# Design review: a minibinder against a globin-sensor domain

This site posed a problem of mixed chemistry. Leucines, valines and aromatic rings lay along its helices among acidic and basic side chains, so a binder had to cover oily surface in close company with charges of both signs. The target was a globin-sensor domain-containing protein from unclassified Candidatus Latescibacteria.

Target sequence: MEAIPYEVVEATWQEVAGSSVEEMIEAQKRFIAQQPNIVEFVAALSEDLGEKVAELGIYLVHLIWRVFERAGRDPAKTVSLDQVLQAFDTRQTWLVQLARIAKDIPEAEIEATDLKLKLTQPYLVRRVFEVFTGETDPELSKQDRAYLCFIMLAVIDALDQ

The starting design was a three-helix minibinder of 63 residues: MKLSKEDLDLIDDAVYGEPGSPSREELVERVKELRSSSPSVDLEEVESGEEYFERAVRNGRFR

A model of the two together, with the target as the first chain:
């Protein structure tokens, strides 16, 4: 799949930030109608981590979906729960491999490893990482942020048909 | 994609976790429970997602 441009990702973030509450609620209803399994997946996993984690998780998955919608790349069919869980399994394997590689890399060589990573949606993934590495929220632990980031990577894969 | 030191720390936290905190294995276990439960959509979880979203938007916390 072709990468969604950074400009589309950033414009989506800005559009959502500037939307009225009513516009946002209408858009979320549209998202849930199209992708109930993704919403259930995120809600179920995020709720186990805490109410504030669930609020952020549901908000971020909405942003991710709006990026695909703005790009004209949102799936026409409902992504099945099995497809979402398969995306989760794939991303879990990827993270374990990456963490193992990272332990063997001197800090001075990190950029060389960065250049070897290929993602189908690198700009969207970068933007999601920036949410979790940029702001410190004292109500969200490092572990909660890490788990949410992982869940969002699975969502991106599930939507990137 | 280029990953910074902070990105790698985030990935490491996702895989290994902090002492005394839930681990990645516990998150994977929850996914297995979802896989085992039947593939039907849970309407109450969909409504919870709608409620969490509304609170996030009304509070303006994540804008």
């Amino acid at each position: 799949m072709e990468a969604i441009p950074y400009e589309v990702v950033e414009a989506t973030w800005q559009e959502v930030a500037g939307s009225s509450v009513e516009e946002m609620i209408e858009a979320q209803k549209r998202f849930i109608a199209q992708q109930p399994n993704i919403v259930e997946f995120v809600a179920a996993l995020s709720e186990d981590l805490g109410e504030k984690v669930a609020e952020l998780g549901i908000y971020l998955v909405h942003l991710i979906w709006r990026v695909f919608e703005r790009a004209g790349r949102d799936p026409a069919k409902t992504v099945s729960l099995d497809q979402v869980l398969q995306a989760f399994d794939t991303r879990q394997t990827w993270l374990v491999q990456l963490a193992r590689i990272a332990k063997d890399i001197p800090e001075a060589e990190i950029e060389a490893t960065d250049l070897k990573l290929k993602l189908t949606q690198p700009y969207l993934v970068r933007r999601v990482f920036e949410v979790f590495t940029g702001e410190t929220d004292p109500e969200l632990s490092k572990q909660d942020r890490a788990y949410l980031c992982f869940i969002m990577l699975a969502v991106i894969d599930a939507l990137d048909q | 994609m280029k990953l910074s030191k902070e990105d790698l720390d985030l990935i490491d936290d996702a895989v290994y976790g902090e002492p005394g905190s839930p681990s990645r294995e516990e998150l994977v276990e929850r996914v297995k429970e979802l896989r085992s439960s039947s593939p039907s959509v849970d309407l109450e979880e969909v409504e919870s997602g709608e409620e969490y979203f509304e609170r996030a938007v009304r509070n303006g916390r994540f804008r």

All structures and changes in binding described here were computed, not measured. Each round mutated the baseline, meaning the best design up to that point. Mutations always refer to the binder, and target residues are identified as such.

## Round 1: L3->K and L27->K

L3, in the N-terminal loop, lay against target L98 and L117, while L27 in helix 2 nestled among target L45, F88, Y147 and F150. Against the baseline, predicted binding came out worse.

The variant could not be placed reliably. Desolvating lysines in such nonpolar surroundings was probably costly.

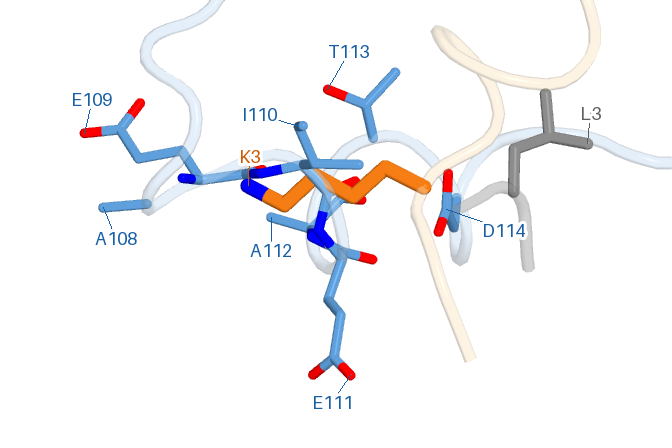
L3->K overlaid on the earlier pose near target I110, E111 and D114, with the old side chain gray, the new one orange and target residues blue. Here and below, any dashes link polar atoms that lie close in one sampled model; the text goes by what most predictions agree on, which may be fewer bonds.

## Round 2: E54->M and R58->L

In helix 3, E54 rested on target I25 and R58 on target V21. Predicted affinity diminished versus the baseline.

No dependable complex emerged to explain why. Nonpolar neighbors were apparently not reason enough to make this pair hydrophobic.

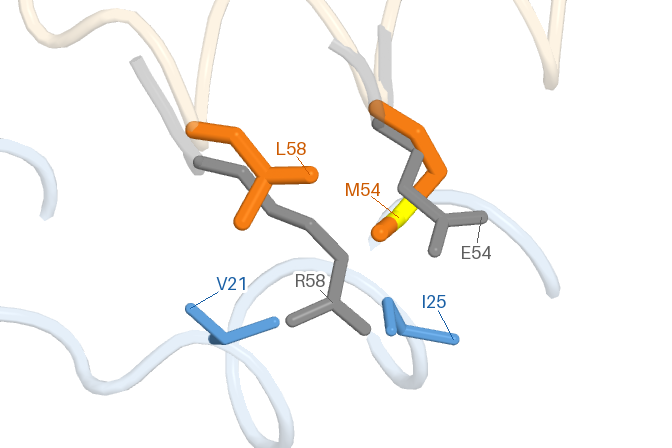
E54->M and R58->L beside target V21 and I25.

## Round 3: L8->D and R63->K

L8 in helix 1 touched target A102 and I110, and the terminal R63 grazed target A17 and S19. The computed binding call was a loss.

The new contacts were uncertain. A carboxylate facing nonpolar side chains seemed the likelier culprit, though neither mutation was tested alone.

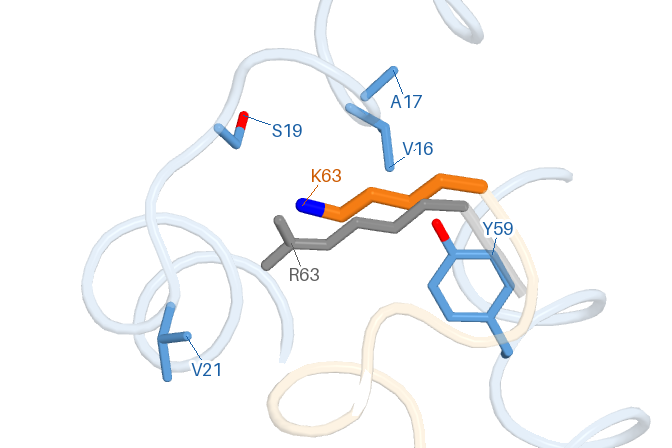
R63->K near target A17, S19 and Y59.

## Round 4: L10->M and L34->I

L10 in helix 1 sat against target F132, A146 and C149, while L34 in helix 2 skimmed target F41, A44, L81 and L85. The modelled grip neither tightened nor loosened, and the baseline stayed.

M10 kept those partners and added target F129 and T133, and I34 settled on target A43 and A44. Exchanging similar hydrophobes seemingly changed little.

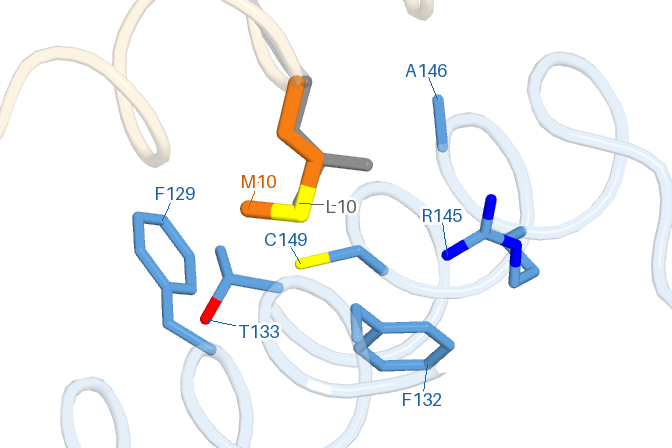
L10->M among target F129, F132, A146 and C149.

## Round 5: L10->E and A14->H

L10 and A14, a turn apart in helix 1, shared target A146, with L10 also reaching target F132 and C149. By prediction, the pair likely made a looser binder.

No trustworthy pose resulted. Burying glutamate or crowding histidine into an alanine's space could each have been responsible.

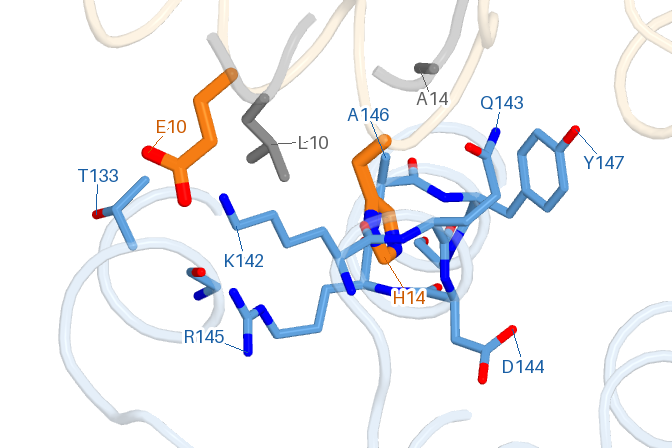
L10->E and A14->H overlaid on the earlier pose near target F132, Q143 and A146.

## Round 6: D12->I and R61->K

D12 in helix 1 formed a salt bridge with target K103. R61, in the C-terminal loop, paired with target D137 and E139 near the like-charged target K52. Engineered into the baseline, the mutations tightened predicted binding and were carried forward.

I12 leaned on target A102, while K61 kept the bridge to target D137 but not E139. Nonpolar contact at position 12 may have outweighed the lost ion pairs.

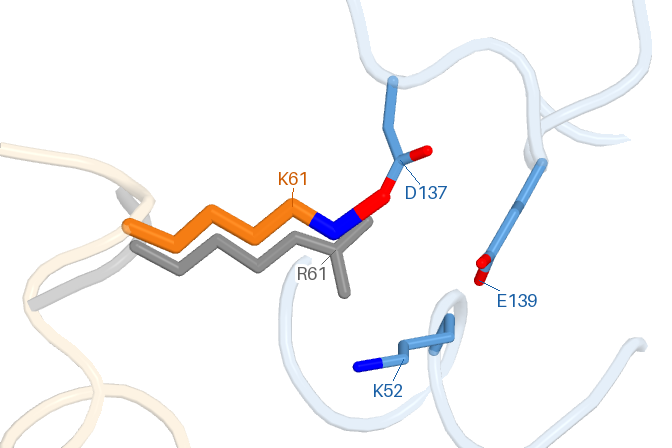
R61->K near target K52, D137 and E139.

## Round 7: K5->S, E45->Y and R63->E

K5 in helix 1 contacted target E107 and I110. E45 in helix 3 lay on target E40, A43 and A44, close to target E47, and R63 brushed target A17 and Y59. Against the baseline, computed binding was far worse.

Without a reliable pose, the cause remained unknown.

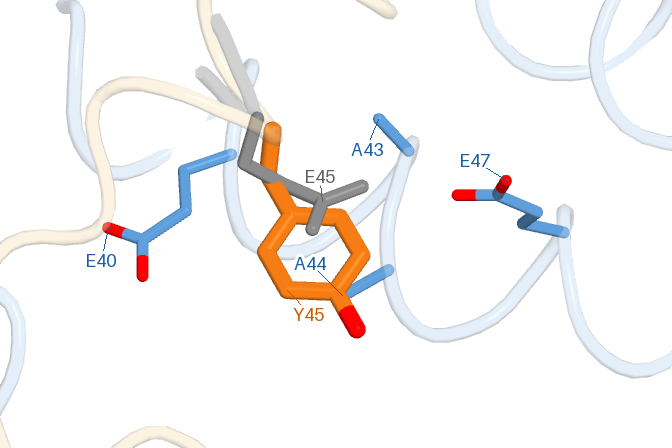
E45->Y beside target E40, A43, A44 and E47.

## Round 8: D13->V and K61->R

D13 in helix 1 only grazed target K142 and A146, while K61 paired with target D137. Predicted affinity improved, and this variant became the baseline.

V13 fitted against target K142, Q143 and A146, with a backbone hydrogen bond to target Q143. The restored R61 had the same partners as lysine, which made valine's fuller contact the more plausible cause.

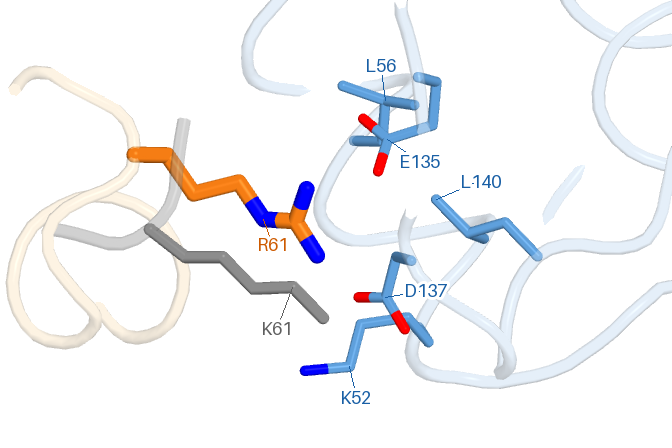
K61->R near target K52, L56 and D137.

## Round 9: K32->Q and R35->G

Neither of these helix 2 residues held a persistent target contact in the baseline. The predicted binding call was a loss.

Q32 remained unengaged and G35 just reached target L85, so the contacts explained little. Glycine may have destabilized the helix.

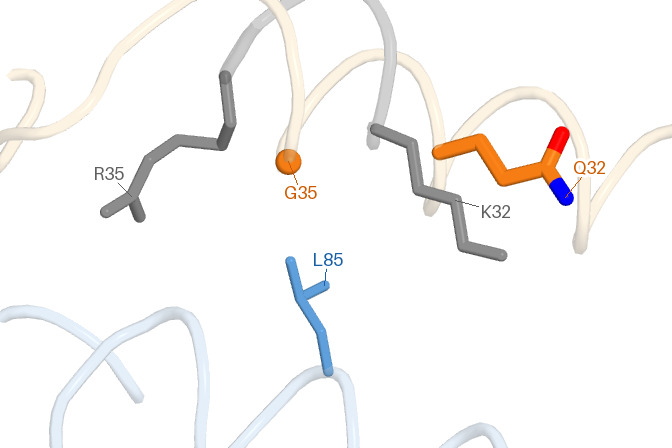
R35->G and K32->Q with target L85, the old binder overlaid on the new pose.

## Round 10: V13->A, G49->L and Y52->E

V13 covered target K142, Q143 and A146. In helix 3, G49 skimmed target V39, A43 and I58, while Y52 hydrogen-bonded to target E47 and lay across target E51, A54, E55 and I58. The modelled grip loosened.

A13 covered less, and L49 met target V39 and E40. E52 lost the ring's packing and hydrogen bond while adding an acid to an acidic region, probably a substantial part of the cost.

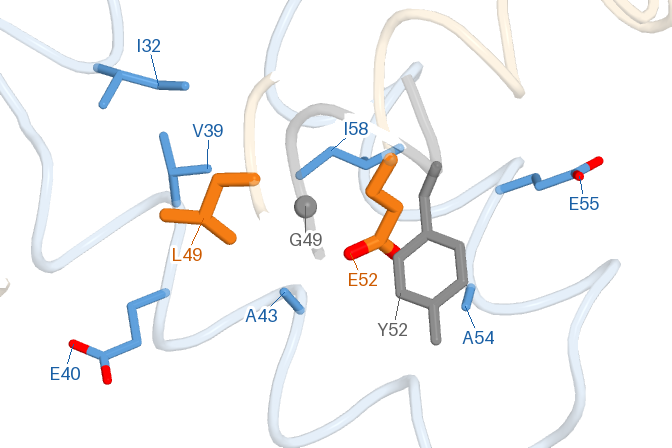
Y52->E and G49->L near target V39, E40, A54 and I58.

## Round 11: V41->P, E45->K and E50->R

V41, in the loop before helix 3, touched target P36. Within that helix, E45 lay on target E40 and A44 near target E47, and E50 met target I32. The calculation indicated a likely tighter binder, and all three mutations were kept.

K45 formed a salt bridge with target E47, while P41 and R50 retained their predecessors' partners. Turning repulsion into attraction was the clearest explanation, although proline might also have stiffened the loop.

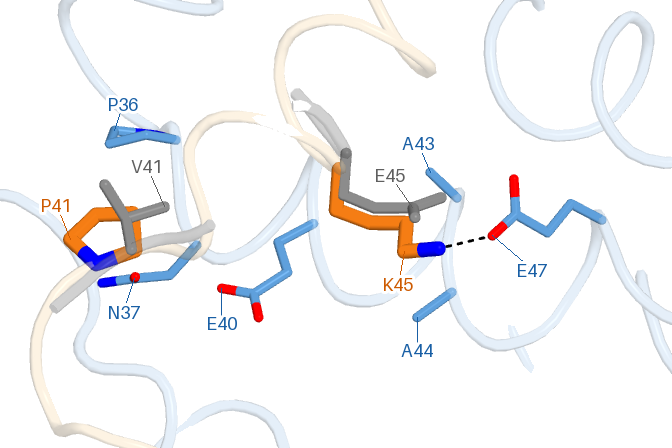
E45->K and V41->P beside target P36, E40, A44 and E47.

## Round 12: D7->L, L10->F and G49->F

D7 in helix 1 paired with target R126 and touched target F129. L10 met target F129, F132, R145 and A146, and G49 grazed target Q28, V39, A43 and I58. Built into the baseline, the mutations loosened predicted binding.

F10 stayed in much the same patch, and F49 reached target I32, V39, V42, I58 and V61, but L7 could not form the salt bridge. That loss, or strain from the rings, may have outweighed the added packing.

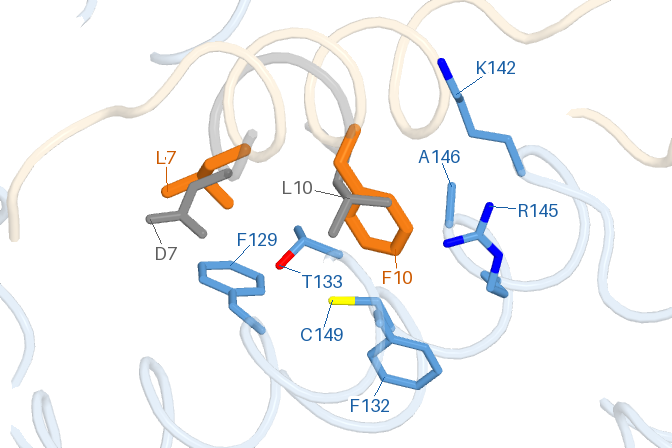
L10->F and D7->L near target F129, F132, R145 and C149.

## Round 13: R24->L and F62->Y

R24 in helix 2 lay against target V96 and F150, with a backbone hydrogen bond to target Y147. F62, in the C-terminal loop, touched target E55, L56 and Y59. Computed binding came out better, giving a new baseline.

L24 nestled among target F88, Y147, F150 and I151, while Y62 kept the same neighbors. That largely aromatic cluster probably suited leucine better than charged arginine.

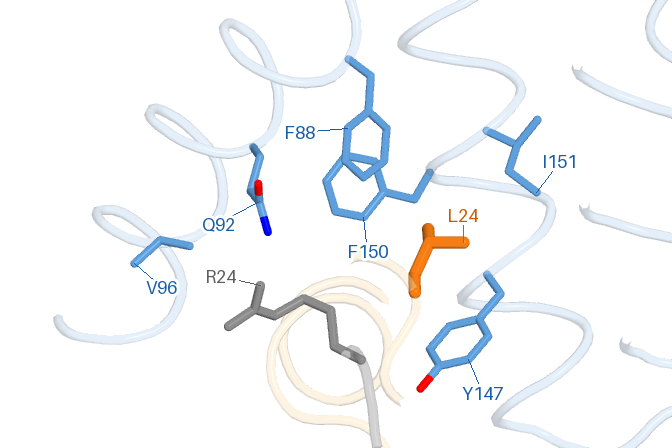
R24->L among target F88, Y147, F150 and I151.

## Round 14: D9->E and L43->P

D9 in helix 1 scarcely reached target K142, and L43 in helix 3 had no lasting target partner. Predicted affinity was about unchanged, and the variant was not adopted.

The longer E9 formed a salt bridge with target K142. Either that pair was worth little, or proline offset it.

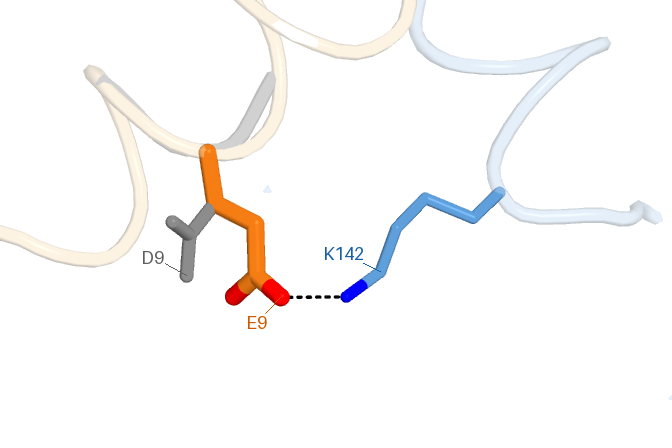
D9->E beside target K142.

## Round 15: M1->V and D7->S

The N-terminal M1 spanned target L119, V125, R126 and F129 and shared a backbone hydrogen bond with target L117. D7 still paired with target R126. The computed binding call was a loss.

V1 reached only target L119 and P122, and S7 kept target F129 without the salt bridge. Binder L3 also lost its backbone bond to target L115, suggesting that the whole terminus was less well seated.

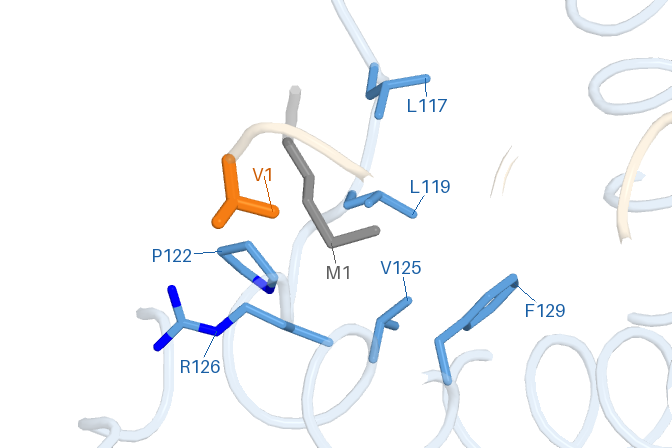
M1->V near target L119, P122, R126 and F129.

## Round 16: D9->E, E25->Q and K32->R

D9 brushed target K142. In helix 2, E25 hydrogen-bonded to target Q92, and K32 by now touched target L85 and paired with target D89. The modelled grip tightened, and all three mutations were carried forward.

E9 again bridged to target K142, while Q25 and R32 preserved the existing interactions. Elsewhere, binder Y62 gained a hydrogen bond to target E55. Since D9->E had brought no net gain alongside L43->P, the helix 2 mutations may have contributed, perhaps by making that helix more positive near target D89.

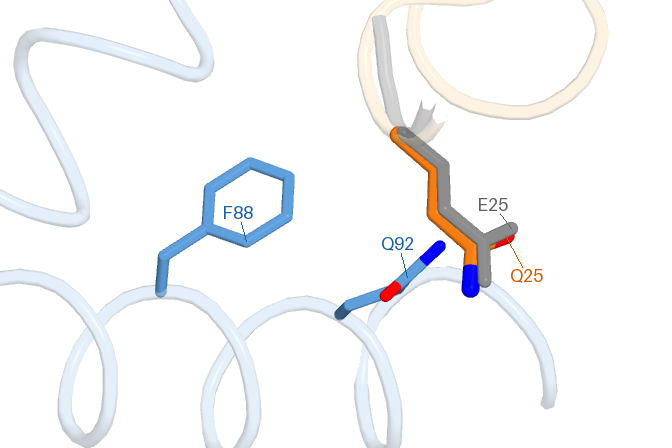
E25->Q beside target F88 and Q92.

## Round 17: L3->V, E18->M and F53->Y

L3 touched target L98, K116 and L117, and loop residue E18 made a backbone hydrogen bond to target Q143. F53 in helix 3 sat among target M24, Q28, I58, Y59 and H62. By prediction, this likely made a far looser binder.

The pose shifted. V3 retained only target L117, M18 moved to target F150, and Y53 hydrogen-bonded to target W13 amid target L56, Y59, L60 and V131. The original pocket may not have accepted a hydroxyl, though the other mutations could also have driven the movement.

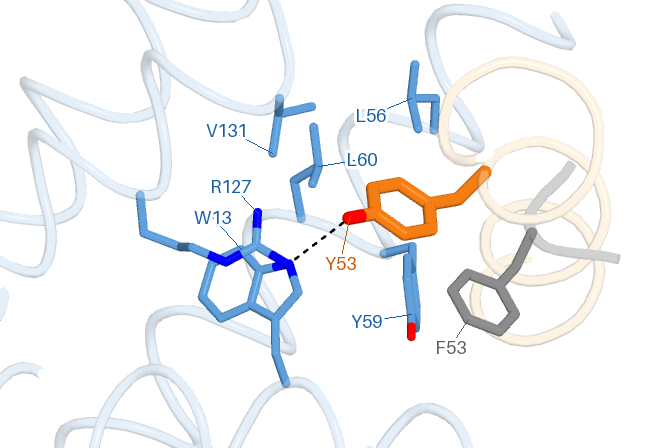
F53->Y near target W13, L56, Y59 and L60, the old binder overlaid on the new pose.

## Round 18: K5->D, P22->H and D42->E

K5 rested on target I110, while loop residues P22 and D42 made backbone hydrogen bonds to target Y147 and E40, respectively. Introduced into the baseline, the mutations loosened computed binding.

H22 and E42 preserved those bonds, but D5 disengaged, and binder L24 and L27 lost interactions with target Y147. Either disturbance could have mattered.

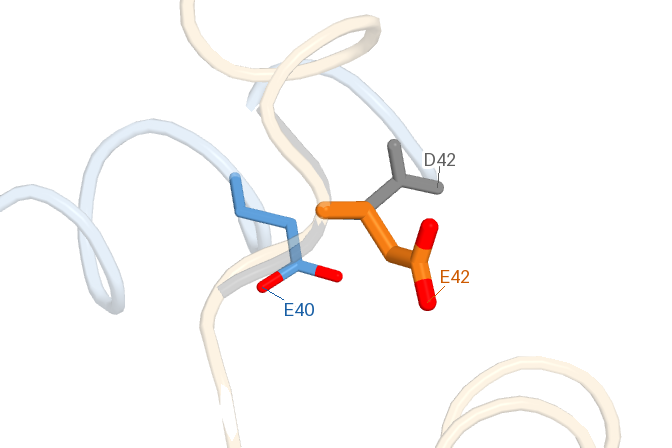
D42->E beside target E40.

## Round 19: E18->K, K45->S and Y52->L

E18 engaged target Q143. K45 and Y52 both held target E47, by salt bridge and hydrogen bond, with the ring also covering target E51, A54, E55 and I58. Against the baseline, predicted binding was worse.

K18 drew back from target Q143, S45 kept only target E40, and L52 only target A54 and I58. Giving up both links to target E47 probably contributed.

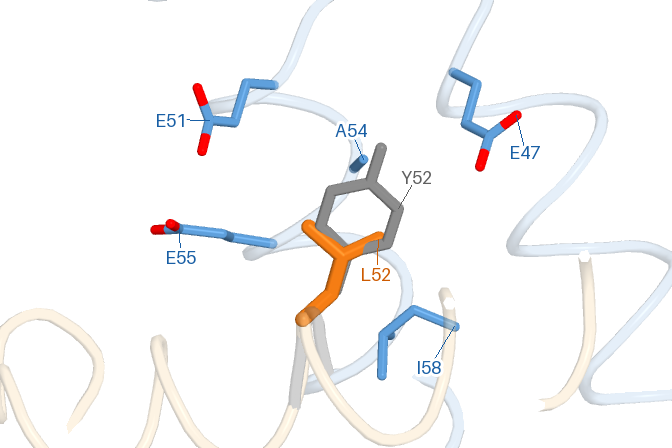
Y52->L near target E47, E51, A54 and I58.

## The resulting design

The best design was the one from round 16, predicted to bind far better than the start: MKLSKEDLELIIVAVYGEPGSPSLQELVERVRELRSSSPSPDLEKVESGREYFERAVRNGRYR

It carried D9->E, D12->I, D13->V, R24->L, E25->Q, K32->R, V41->P, E45->K, E50->R and F62->Y, and its interface was modelled with confidence.

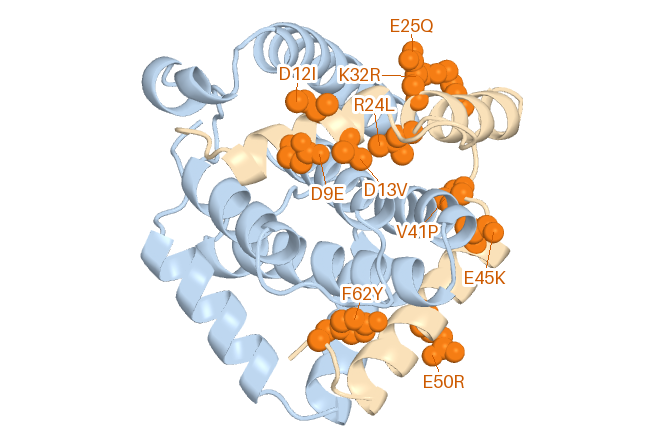
The final complex, with the target pale blue, the binder pale orange and side chains that differ from the start as orange spheres.

## What the predictions favored

Mutations always came in groups, so preferences at single positions remained inferences. Along the N-terminal loop and helix 1, the predictions favored a nonpolar face built from M1, L3, L8, L10, I11, A14 and V15, extended by branched hydrophobes at positions 12 and 13. Beside it, they favored keeping D7 opposite target R126. In helix 2, leucine at 24 suited the cluster around target F88 and F150, with L27, V28 and V31 continuing the nonpolar surface.

Helix 3 fared best with lysine at 45 and tyrosine at 52, both engaging target E47, and phenylalanine at 53 in the pocket lined by target M24, I58 and Y59.

The predictions disfavored variants with charges at binder positions 3, 8, 10 or 27, shorter side chains at 1 or 5, glycine at 35, bulk at 49, or replacements for D7, E18, Y52 or F53. Added hydrophobicity did not always help: the favored designs extended nonpolar contact while keeping complementary partners for target R126, E47 and D89.